# Substitutions in an antibody Fv against a Hymenobacter CBM-cenC domain protein

The surface this antibody covers is a stretch of beta strands edged by loops and a short helix, where aromatic rings mingle with charged side chains and exposed backbone. It belongs to a CBM-cenC domain-containing protein from Hymenobacter.

Target sequence: MKNFVRFLVLASLFSSCSSDDKLTVGPNTITVNDFESLAGWVGDQATLTKTRAHSGKYALEVNKDHDFSLTYDAVLGQISPRKLKKIHLEAWAFRPNPNAKGVLGIQIVDPAQNNKDVAGDGIYLESDVKEFNKWVKVSKDITLPDNLVYTQHLRLFLWRGAGSEPTYVDDVNLTIAD

Starting Fv: VH: QVQLVQSGAEVKKPGSSVKVSCKASGGNFRDYGISWVRQAPGQGLEWMGSIMLLFDSLNYAQKFQGRVTITADESTSTAYMELSSLRSEDTAVYYCARRAPFYIYHWGQGTLVTVSS VL: DIQMTQSPSSVSASVGDRVTITCRASQGISDRLNWYQQKPGKAPKLLIYAADKLHSGVPSRFSGSGSGTDFTLTISSLQPEDFATYYCQQTFTGTTFGQGTKVEIK

Backbone model:
């Protein structure tokens, strides 16, 4: 039995970003994804698109046929030995027009209670992306409630929300901020 | 575009059960959750529980735990709410509504359930 | 559970009036608050989500504000179709509705 925890997902380090905002893995990283690989992200592969991307070839797309994107899912106790109090979410988002709204969502669920919704928050792209037909960087510090337990799961996804047009996200970075 | 059509009004005796259906049309049934909310006469809204197939999620309000059963049939795009051991204070209009993780935005027409001896 | 308290329980107003309804959470809920409108005999209708975001098709005379524990729904110029009961809802942990505020014709 190995007696020490090794870092590190070197495969999650990406140098494919075409801008100054390169994704990096650090000690507070929960997940980073430029969608050129899908480690730790599951769900509907049809939401991985080549239509447009901020970096590389692929991004997430939600639309009228696919309300929710590929989803990151991790056990809270595997993210941190202490209760998470605050997390930081960053990504690049693209809205073709005002009817593309979208929410980059965080959800905490309890599998022992049939995936009961324990908590949630997100970046509402309608609010934070005011320019259309370009990639815009978005970020939010998210405060988590005090009643979380280590067996619950954190989920991160793009949701279509109230929009009727496609919305895109790329270069997602989620970190511990407490 | 999205419509939720509920089953008709019911009159029930105390101690019995009621099962209300909610048929969805338009949209992708798996991708949206169905919440059940009731409203007693002259009272406010009371959340009972929800189901969401995409996330394999089933939630009950603590007040109704043990008396409510929420199910869904994907092949008919229909959700169900069954409330057992009915009492007179369970007289209410029962709504189904489509929910997403953060809000409820499309409601059925409501089903009046009257519990009387 | 998070308790949601609305004020006032009712308000009597005339067409054209500015109406303000408040909602207080028993603990901080970030911006995880929604507002619904319900007319007699009808299902509720979503007006505002995430404290201040207007749902599609809702008139711009409706606005929401607040964060943390104190939230406000404002109708800038009351119209005849706005006489209804208004409910807030928290979705920070679990879900809880406020008891409602009835807006009546003066």
């Amino acid at each position: 039995m190995k007696n020490f925890v090794r870092f590190l997902v070197l495969a999650s380090l990406f140098s494919s970003c075409s801008s100054d905002d390169k994704l990096t893995v650090g000690p507070n990283t929960i997940t980073v994804n430029d969608f050129e690989s899908l480690a730790g992200w599951v769900g509907d592969q049809a939401t991985l698109t080549k239509t447009r991307a901020h970096s590389g070839k692929y991004a997430l797309e939600v639309n009228k046929d696919h309300d929710f994107s590929l989803t990151y899912d991790a056990v809270l106790g595997q993210i941190s030995p202490r209760k998470l109090k605050k997390i930081h979410l960053e990504a690049w988002a693209f809205r073709p027009n005002p009817n593309a709204k979208g929410v980059l969502g965080i959800q905490i669920v309890d599998p022992a209670q049939n995936n009961k919704d324990v908590a949630g928050d997100g970046i509402y792209l309608e609010s934070d992306v005011k320019e259309f037909n370009k990639w815009v960087k978005v970020s939010k510090d998210i405060t988590l409630p005090d009643n979380l337990v280590y067996t619950q799961h954190l989920r991160l996804f793009l949701w279509r929300g109230a929009g009727s047009e496609p919305t895109y996200v790329d270069d997602v970075n989620l970190t511990i901020a407490d | 575009q999205v419509q939720l059509v509920q089953s008709g009004a019911e009159v029930k005796k105390p101690g019995s059960s009621v099962k209300v259906s909610c048929k969805a049309s338009g949209g992708n049934f798996r991708d949206y959750g169905i919440s059940w909310v009731r409203q007693a006469p002259g009272q406010g809204l009371e959340w009972m529980g929800s189901i969401m197939l995409l996330f394999d999620s089933l939630n009950y309000a603590q007040k109704f735990q043990g008396r409510v059963t929420i199910t869904a049939d994907e092949s008919t795009s229909t959700a169900y709410m069954e409330l057992s051991s009915l009492r007179s204070e369970d007289t209410a209009v029962y709504y189904c509504a489509r929910r997403a993780p953060f809000y409820i935005y499309h409601w059925g027409q409501g089903t009046l359930v009257t519990v009387s001896s | 559970d998070i308790q949601m308290t609305q004020s006032p329980s009712s308000v009597s107003a005339s067409v054209g009036d500015r109406v303000t309804i408040t909602c207080r959470a028993s603990q901080g809920i970030s911006d995880r608050l929604n507002w619904y409108q319900q007319k007699p005999g009808k299902a509720p209708k979503l007006l505002i989500y995430a404290a201040d975001k207007l749902h599609s098709g809702v008139p711009s005379r409706f606005s929401g504000s607040g964060s943390g524990t104190d939230f406000t729904l404002t109708i800038s110029s009351l119209q005849p179709e706005d006489f209804a009961t208004y409910y807030c809802q928290q979705t920070f942990t679990g879900t809880t509705f406020g008891q409602g505020t009835k807006v009546e014709i003066k």

All structures and binding effects here are computed, and none has been tested experimentally.

Binder residues carry a VH or VL label, and unlabelled residues belong to the target. Numbering is sequential along each chain, not by an antibody scheme. Each variant is compared with the template, the best design so far, which begins as the starting Fv.

## VH Y103F + VL F92H

Problem: Is this variant's predicted binding stronger or weaker?

Solution: Neither; about equal, so the template stays. Without its hydroxyl, VH F103 still lies against W159 and also reaches A162. VL H92 gives up the phenylalanine's contact with P145 and only grazes D117 through A119.

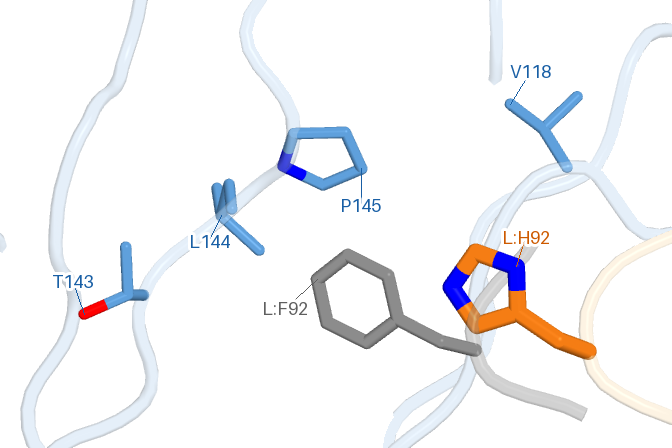
VL F92H near target V118 and P145, with the old side chain gray, the new one orange and target residues blue. Throughout, dashed lines are the polar contacts of just the one model drawn; the text goes by what most predictions agree on, which may be fewer bonds.

## VH P101Q + VL H55V

Problem: Is this variant expected to bind worse?

Solution: Yes, far worse. VH P101 nestles against F68, F157 and W159, whereas glutamine keeps only F157. VL H55 had just a glancing contact with A162 to lose, so the likelier cause is a polar amide on an aromatic patch.

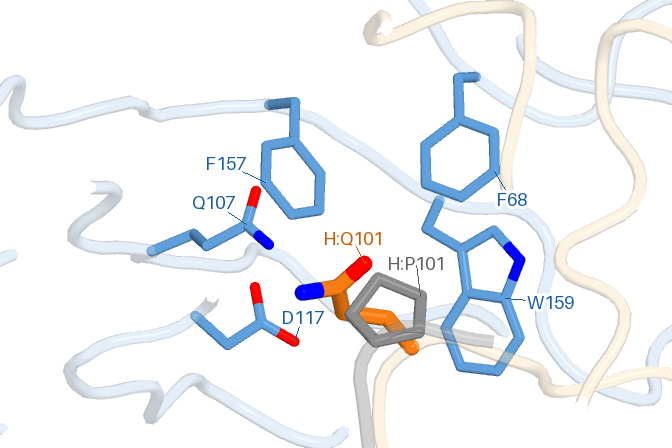
VH P101Q with target F68, F157 and W159.

## VH S57N + VL T93L

Problem: Which is predicted to bind more tightly, variant or template?

Solution: Neither; they look equivalent. VH N57 keeps the hydrogen bond to the N115 backbone and adds one to D117. VL L93 trades threonine's bond to the V118 backbone for nonpolar contact with V118 and P145.

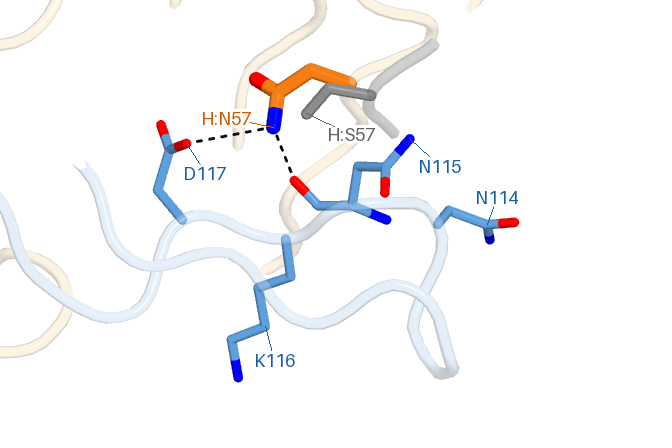
VH S57N with target N115 and D117.

## VH D31E + VH L58Q

Problem: Does modelled binding come out stronger or weaker?

Solution: Stronger, and this variant becomes the template. The longer VH E31 keeps its hold on D67 and reaches H66, despite nearby negative charges on D44 and D67. VH Q58 preserves a backbone-to-backbone bond with N114, and VL T93 picks up P145. The added packing may help, but neither substitution is tested alone.

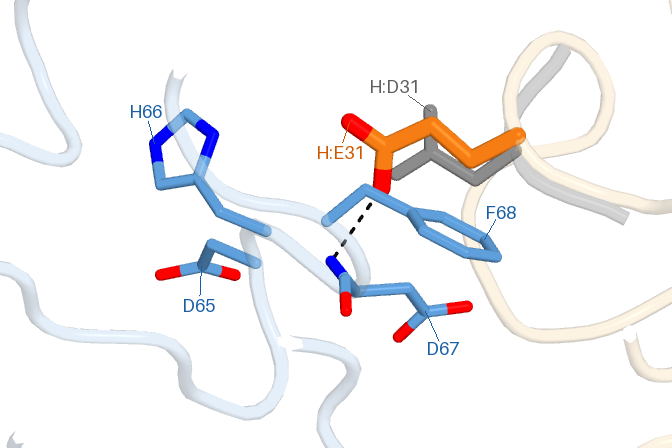
VH D31E with target H66, D67 and F68.

## VH S57H + VH Y103G

Problem: Should we expect this pair to bind worse?

Solution: Yes, far worse. The variant cannot be placed reliably on the target, so its contacts are unknown. Glycine removes the VH Y103 ring that met W159 and may loosen CDR-H3, while histidine may fit poorly where VH S57 bonded to N115.

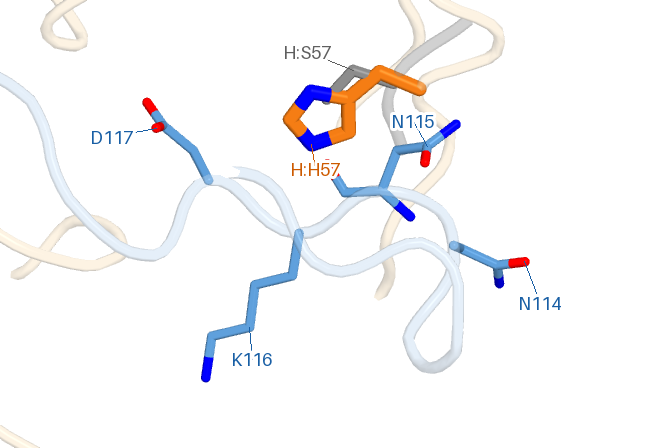
VH S57H with target N114 through D117.

## VH F102W + VL R32Q

Problem: Between variant and template, which has the tighter predicted binding?

Solution: Neither. VH W102 leaves Y124 but gains F157, W159 and a hydrogen bond to the G120 backbone. VL Q32 still bonds to G120 but lacks arginine's salt bridge with D121 and its bond to T143. Gains and losses may cancel.

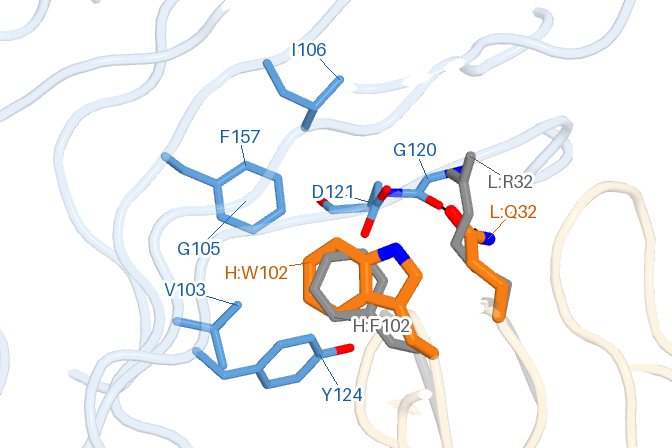
VH F102W + VL R32Q with target G120, D121, Y124 and F157.

## VH L54Y + VL K53M

Problem: Stronger or weaker: which word fits the prediction?

Solution: Neither; about equal. VH Y54 rests on F68 as leucine did. VL M53 keeps S127 and exchanges Y124 for E126, suggesting that a positive charge is not essential beside this helix.

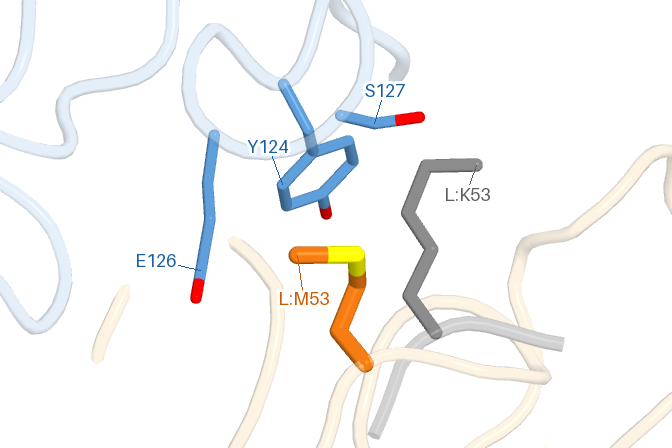
VL K53M with target Y124, E126 and S127.

## VH F55R + VH Y105F + VL R32Y

Problem: Is binding predicted to suffer?

Solution: Yes, severely. VH R55 bonds to T71 but abandons F68 and brings a positive charge close to R155, a plausible penalty. The blame may be shared: VH F105 loses W159, and VL Y32 replaces the D121 salt bridge with hydrogen bonds along G120 through G122.

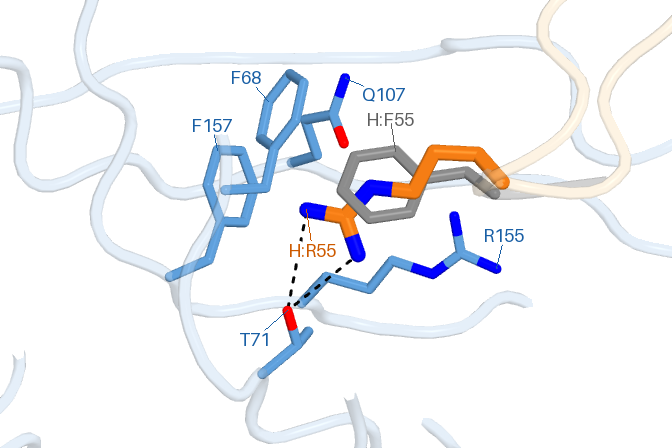
VH F55R with target F68, T71 and R155.

## VH S57G + VH Y105F

Problem: Which should bind more tightly in the model, this variant or the template?

Solution: They look equivalent. VH G57 loses serine's bond to the N115 backbone, and VH F105 again loses W159. Both contacts seem dispensable, which points to VH F55R or VL R32Y as the previous variant's trouble.

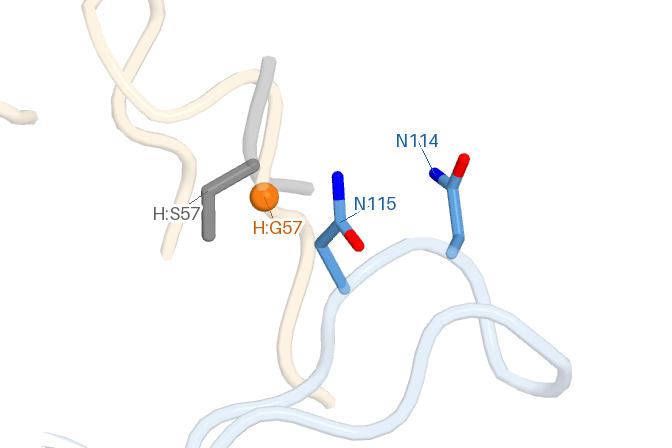
VH S57G with target N114 and N115.

## VH L54Y + VH P101L

Problem: Is computed binding stronger or weaker with this pair?

Solution: Stronger, and both substitutions join the template. VH L101 keeps F157 and W159 and swaps F68 for V103, while VH Y54 stays on F68. Elsewhere, VH N28 gains D67, VH F102 loses V103 and G105, and VH Y103 loses W159.

Since VH L54Y made little difference in another pairing, leucine is the likelier contributor. Unlike glutamine, it offers this hydrophobic patch a wholly nonpolar side chain.

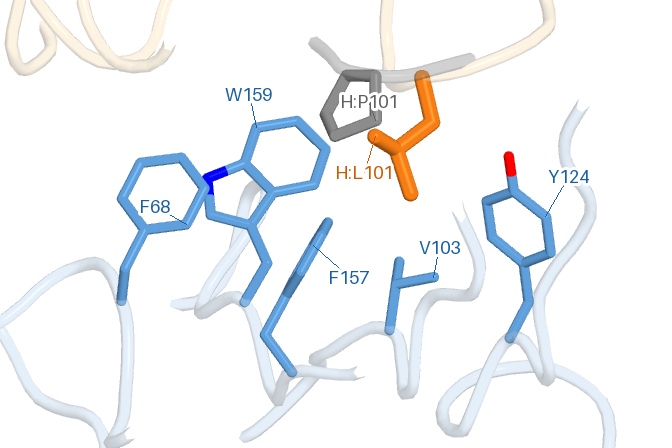
VH P101L with target V103, F157 and W159.

## VH D56H + VL D31S

Problem: Is this variant expected to bind worse than the new template?

Solution: Yes, worse. VH H56 retains the backbone bond to N115, but VL S31 loses the salt bridge to K140, which may outweigh any relief from repulsion by D121. The binder also shifts, taking VH N28 off D67 and bringing VH F102 and VH Y103 onto W159, so the cause is uncertain.

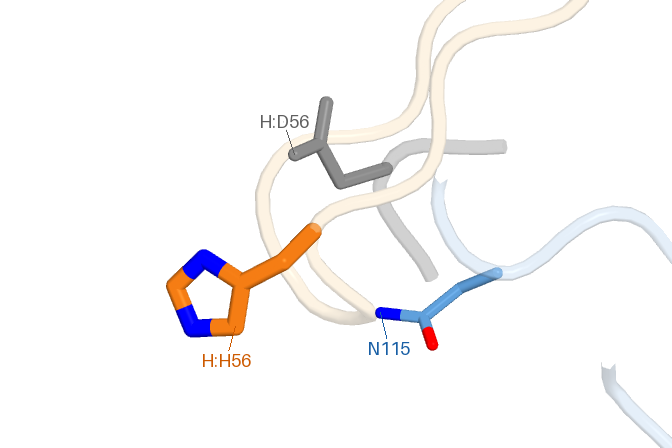
VH D56H with target N115.

## VH F55V + VH Q58W + VL R32K

Problem: Does the variant or the template have the tighter modelled binding?

Solution: The template, by a wide margin. VH F55 spans F68, Q107 and F157, and the small valine hardly reaches the target. VH W58 adds contact with N114, while VL K32 keeps the D121 salt bridge but loses T143 and sits near the like-charged K140. The missing aromatic ring is the leading suspect.

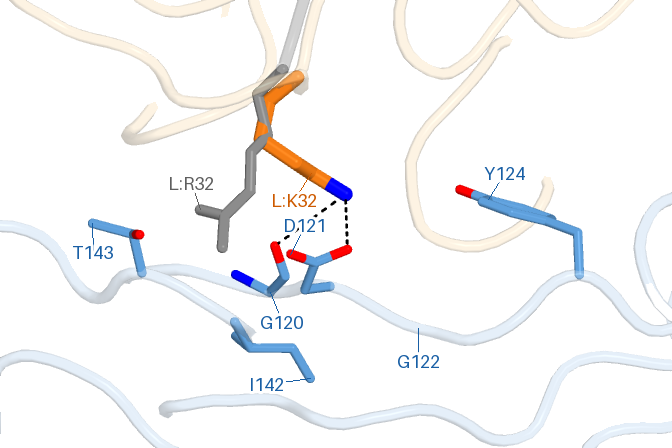
VL R32K with target G120, D121 and T143.

## VH Y32L + VH D56E + VH R99K

Problem: Which word describes the predicted binding, stronger or weaker?

Solution: Stronger, and all three are carried forward. The contacts do not explain why. VH L32, like the tyrosine, makes no lasting contact, VH E56 keeps the backbone bond to N115, and VH K99 keeps the salt bridge to D117.

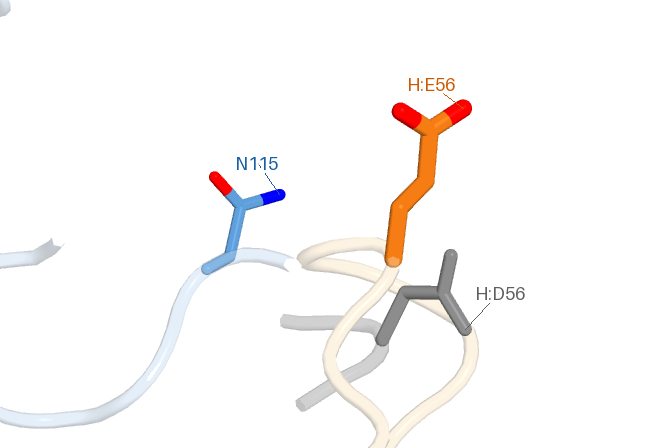
VH D56E with target N115.

## VL Y49G + VL S56I + VL G94A

Problem: Does the model have this variant binding worse?

Solution: Yes, far worse. VL G49 has no ring to set against Y124. VL K53 also loses Y124, and VL F92 loses T143 and L144. VL I56 settles against K101 and VL A94 brushes D117, apparently too little to compensate.

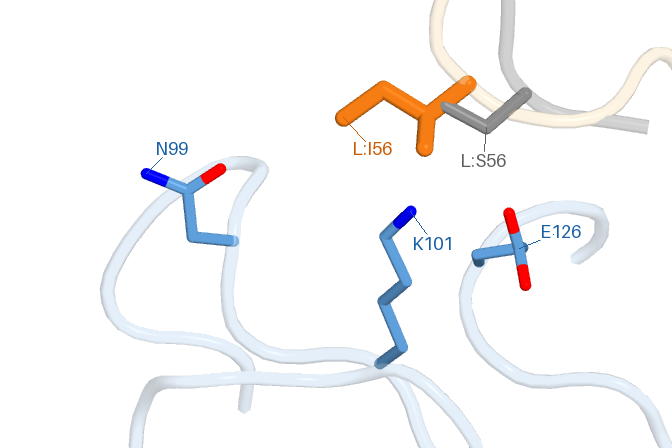
VL S56I with target K101 and E126.

## VH E31F + VH N59Y

Problem: Which is the tighter predicted binder, variant or template?

Solution: Neither stands out. VH F31 still touches D67 and F68, shedding both the charge repulsion and the hydrogen bond with D67. VH Y59 keeps K116 and adds packing and a hydrogen bond to D117, with no evident net benefit.

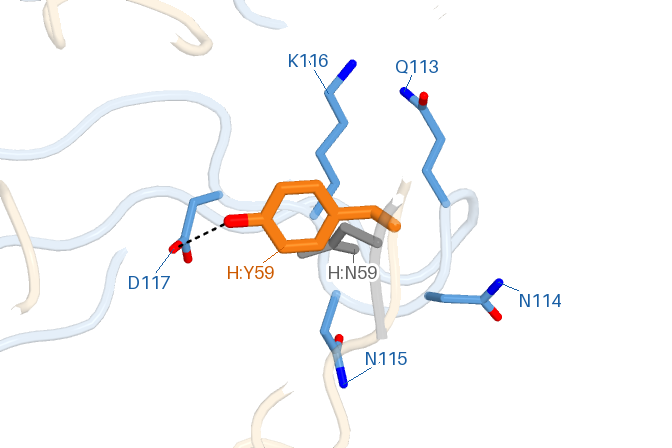
VH N59Y with target K116 and D117.

## VH G33A + VH S57N + VL H55K

Problem: Is binding expected to be stronger or weaker?

Solution: Neither; about equal. VH A33 stays off the target, VH N57 again bonds to D117, and VL K55 forms a salt bridge with E126. Nearby K101 may repel that lysine, and VL T93 loses P145 and N147, possibly offsetting the gains.

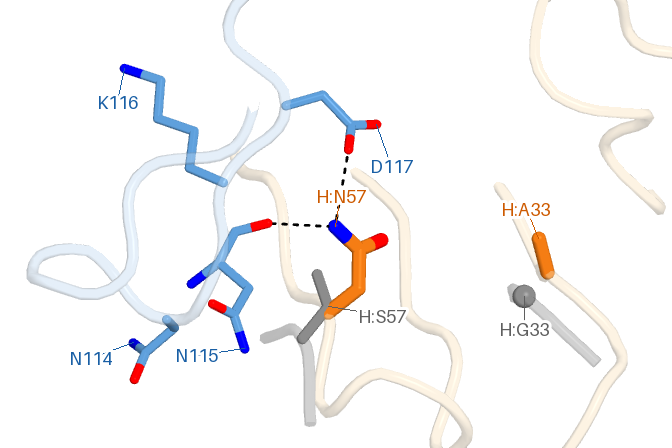
VH G33A + VH S57N with target N115 and D117.

## VL Y49S + VL K53R + VL T93V

Problem: Is this combination predicted to bind worse?

Solution: Yes, far worse. VL S49 loses Y124, as glycine did. VL V93 keeps P145 but has no hydroxyl to bond with V118 or N147, and VL R53 exchanges S127 for a salt bridge with E126. Since nonpolar VL T93L was tolerated earlier, the lost tyrosine is the more consistent explanation.

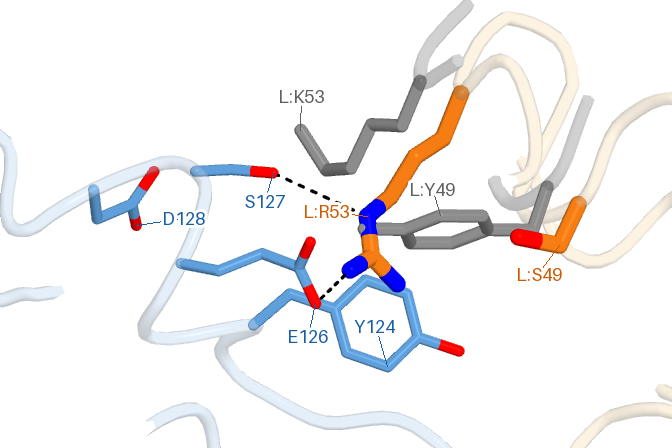
VL Y49S + VL K53R with target Y124, E126 and S127.

## The final design

The best design carries VH D31E + Y32L + L54Y + D56E + L58Q + R99K + P101L, with VL unchanged. Its predicted binding is far better than that of the starting Fv.

Final Fv: VH: QVQLVQSGAEVKKPGSSVKVSCKASGGNFRELGISWVRQAPGQGLEWMGSIMLYFESQNYAQKFQGRVTITADESTSTAYMELSSLRSEDTAVYYCARKALFYIYHWGQGTLVTVSS VL: DIQMTQSPSSVSASVGDRVTITCRASQGISDRLNWYQQKPGKAPKLLIYAADKLHSGVPSRFSGSGSGTDFTLTISSLQPEDFATYYCQQTFTGTTFGQGTKVEIK

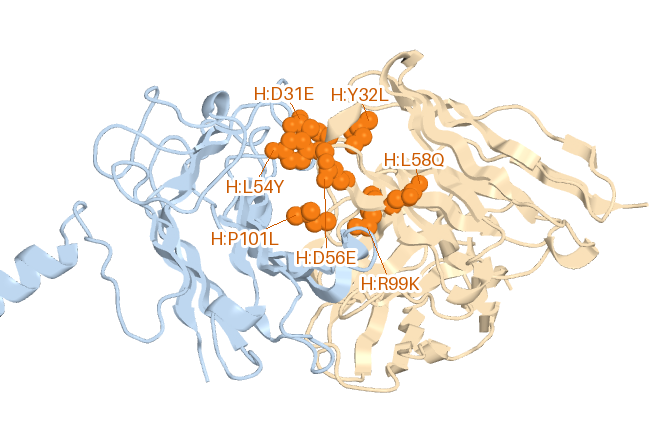
The final complex, with the target pale blue, the binder pale orange and side chains that differ from the start as orange spheres.

## What this target wants

The predictions favor hydrophobic cover for the target's aromatics: phenylalanine at VH 55 against F68 and F157, leucine at VH 101 against F157 and W159, and tyrosine at VL 49 against Y124. At VH 102, a large aromatic lies over G120 and D121. Because substitutions always came in groups, these preferences are inferences.

Around that core, the favored design pairs VH K99 with D117, VL D31 with K140 and VL R32 with D121, though the last bridge appears negotiable. VH 56 and VH 58 hold N115 and N114 through backbone bonds, and VH 31, VH 54 and VH 59 each accept more than one kind of side chain.

The predictions argue against a polar residue at VH 101, a small or positive one at VH 55, and removing the ring at VL 49 or the acid at VL 31. Glycine at VH 103 is also suspect. Variants that add polar contacts to D117 or E126 show no net predicted gain, so keeping the aromatic patches covered comes first.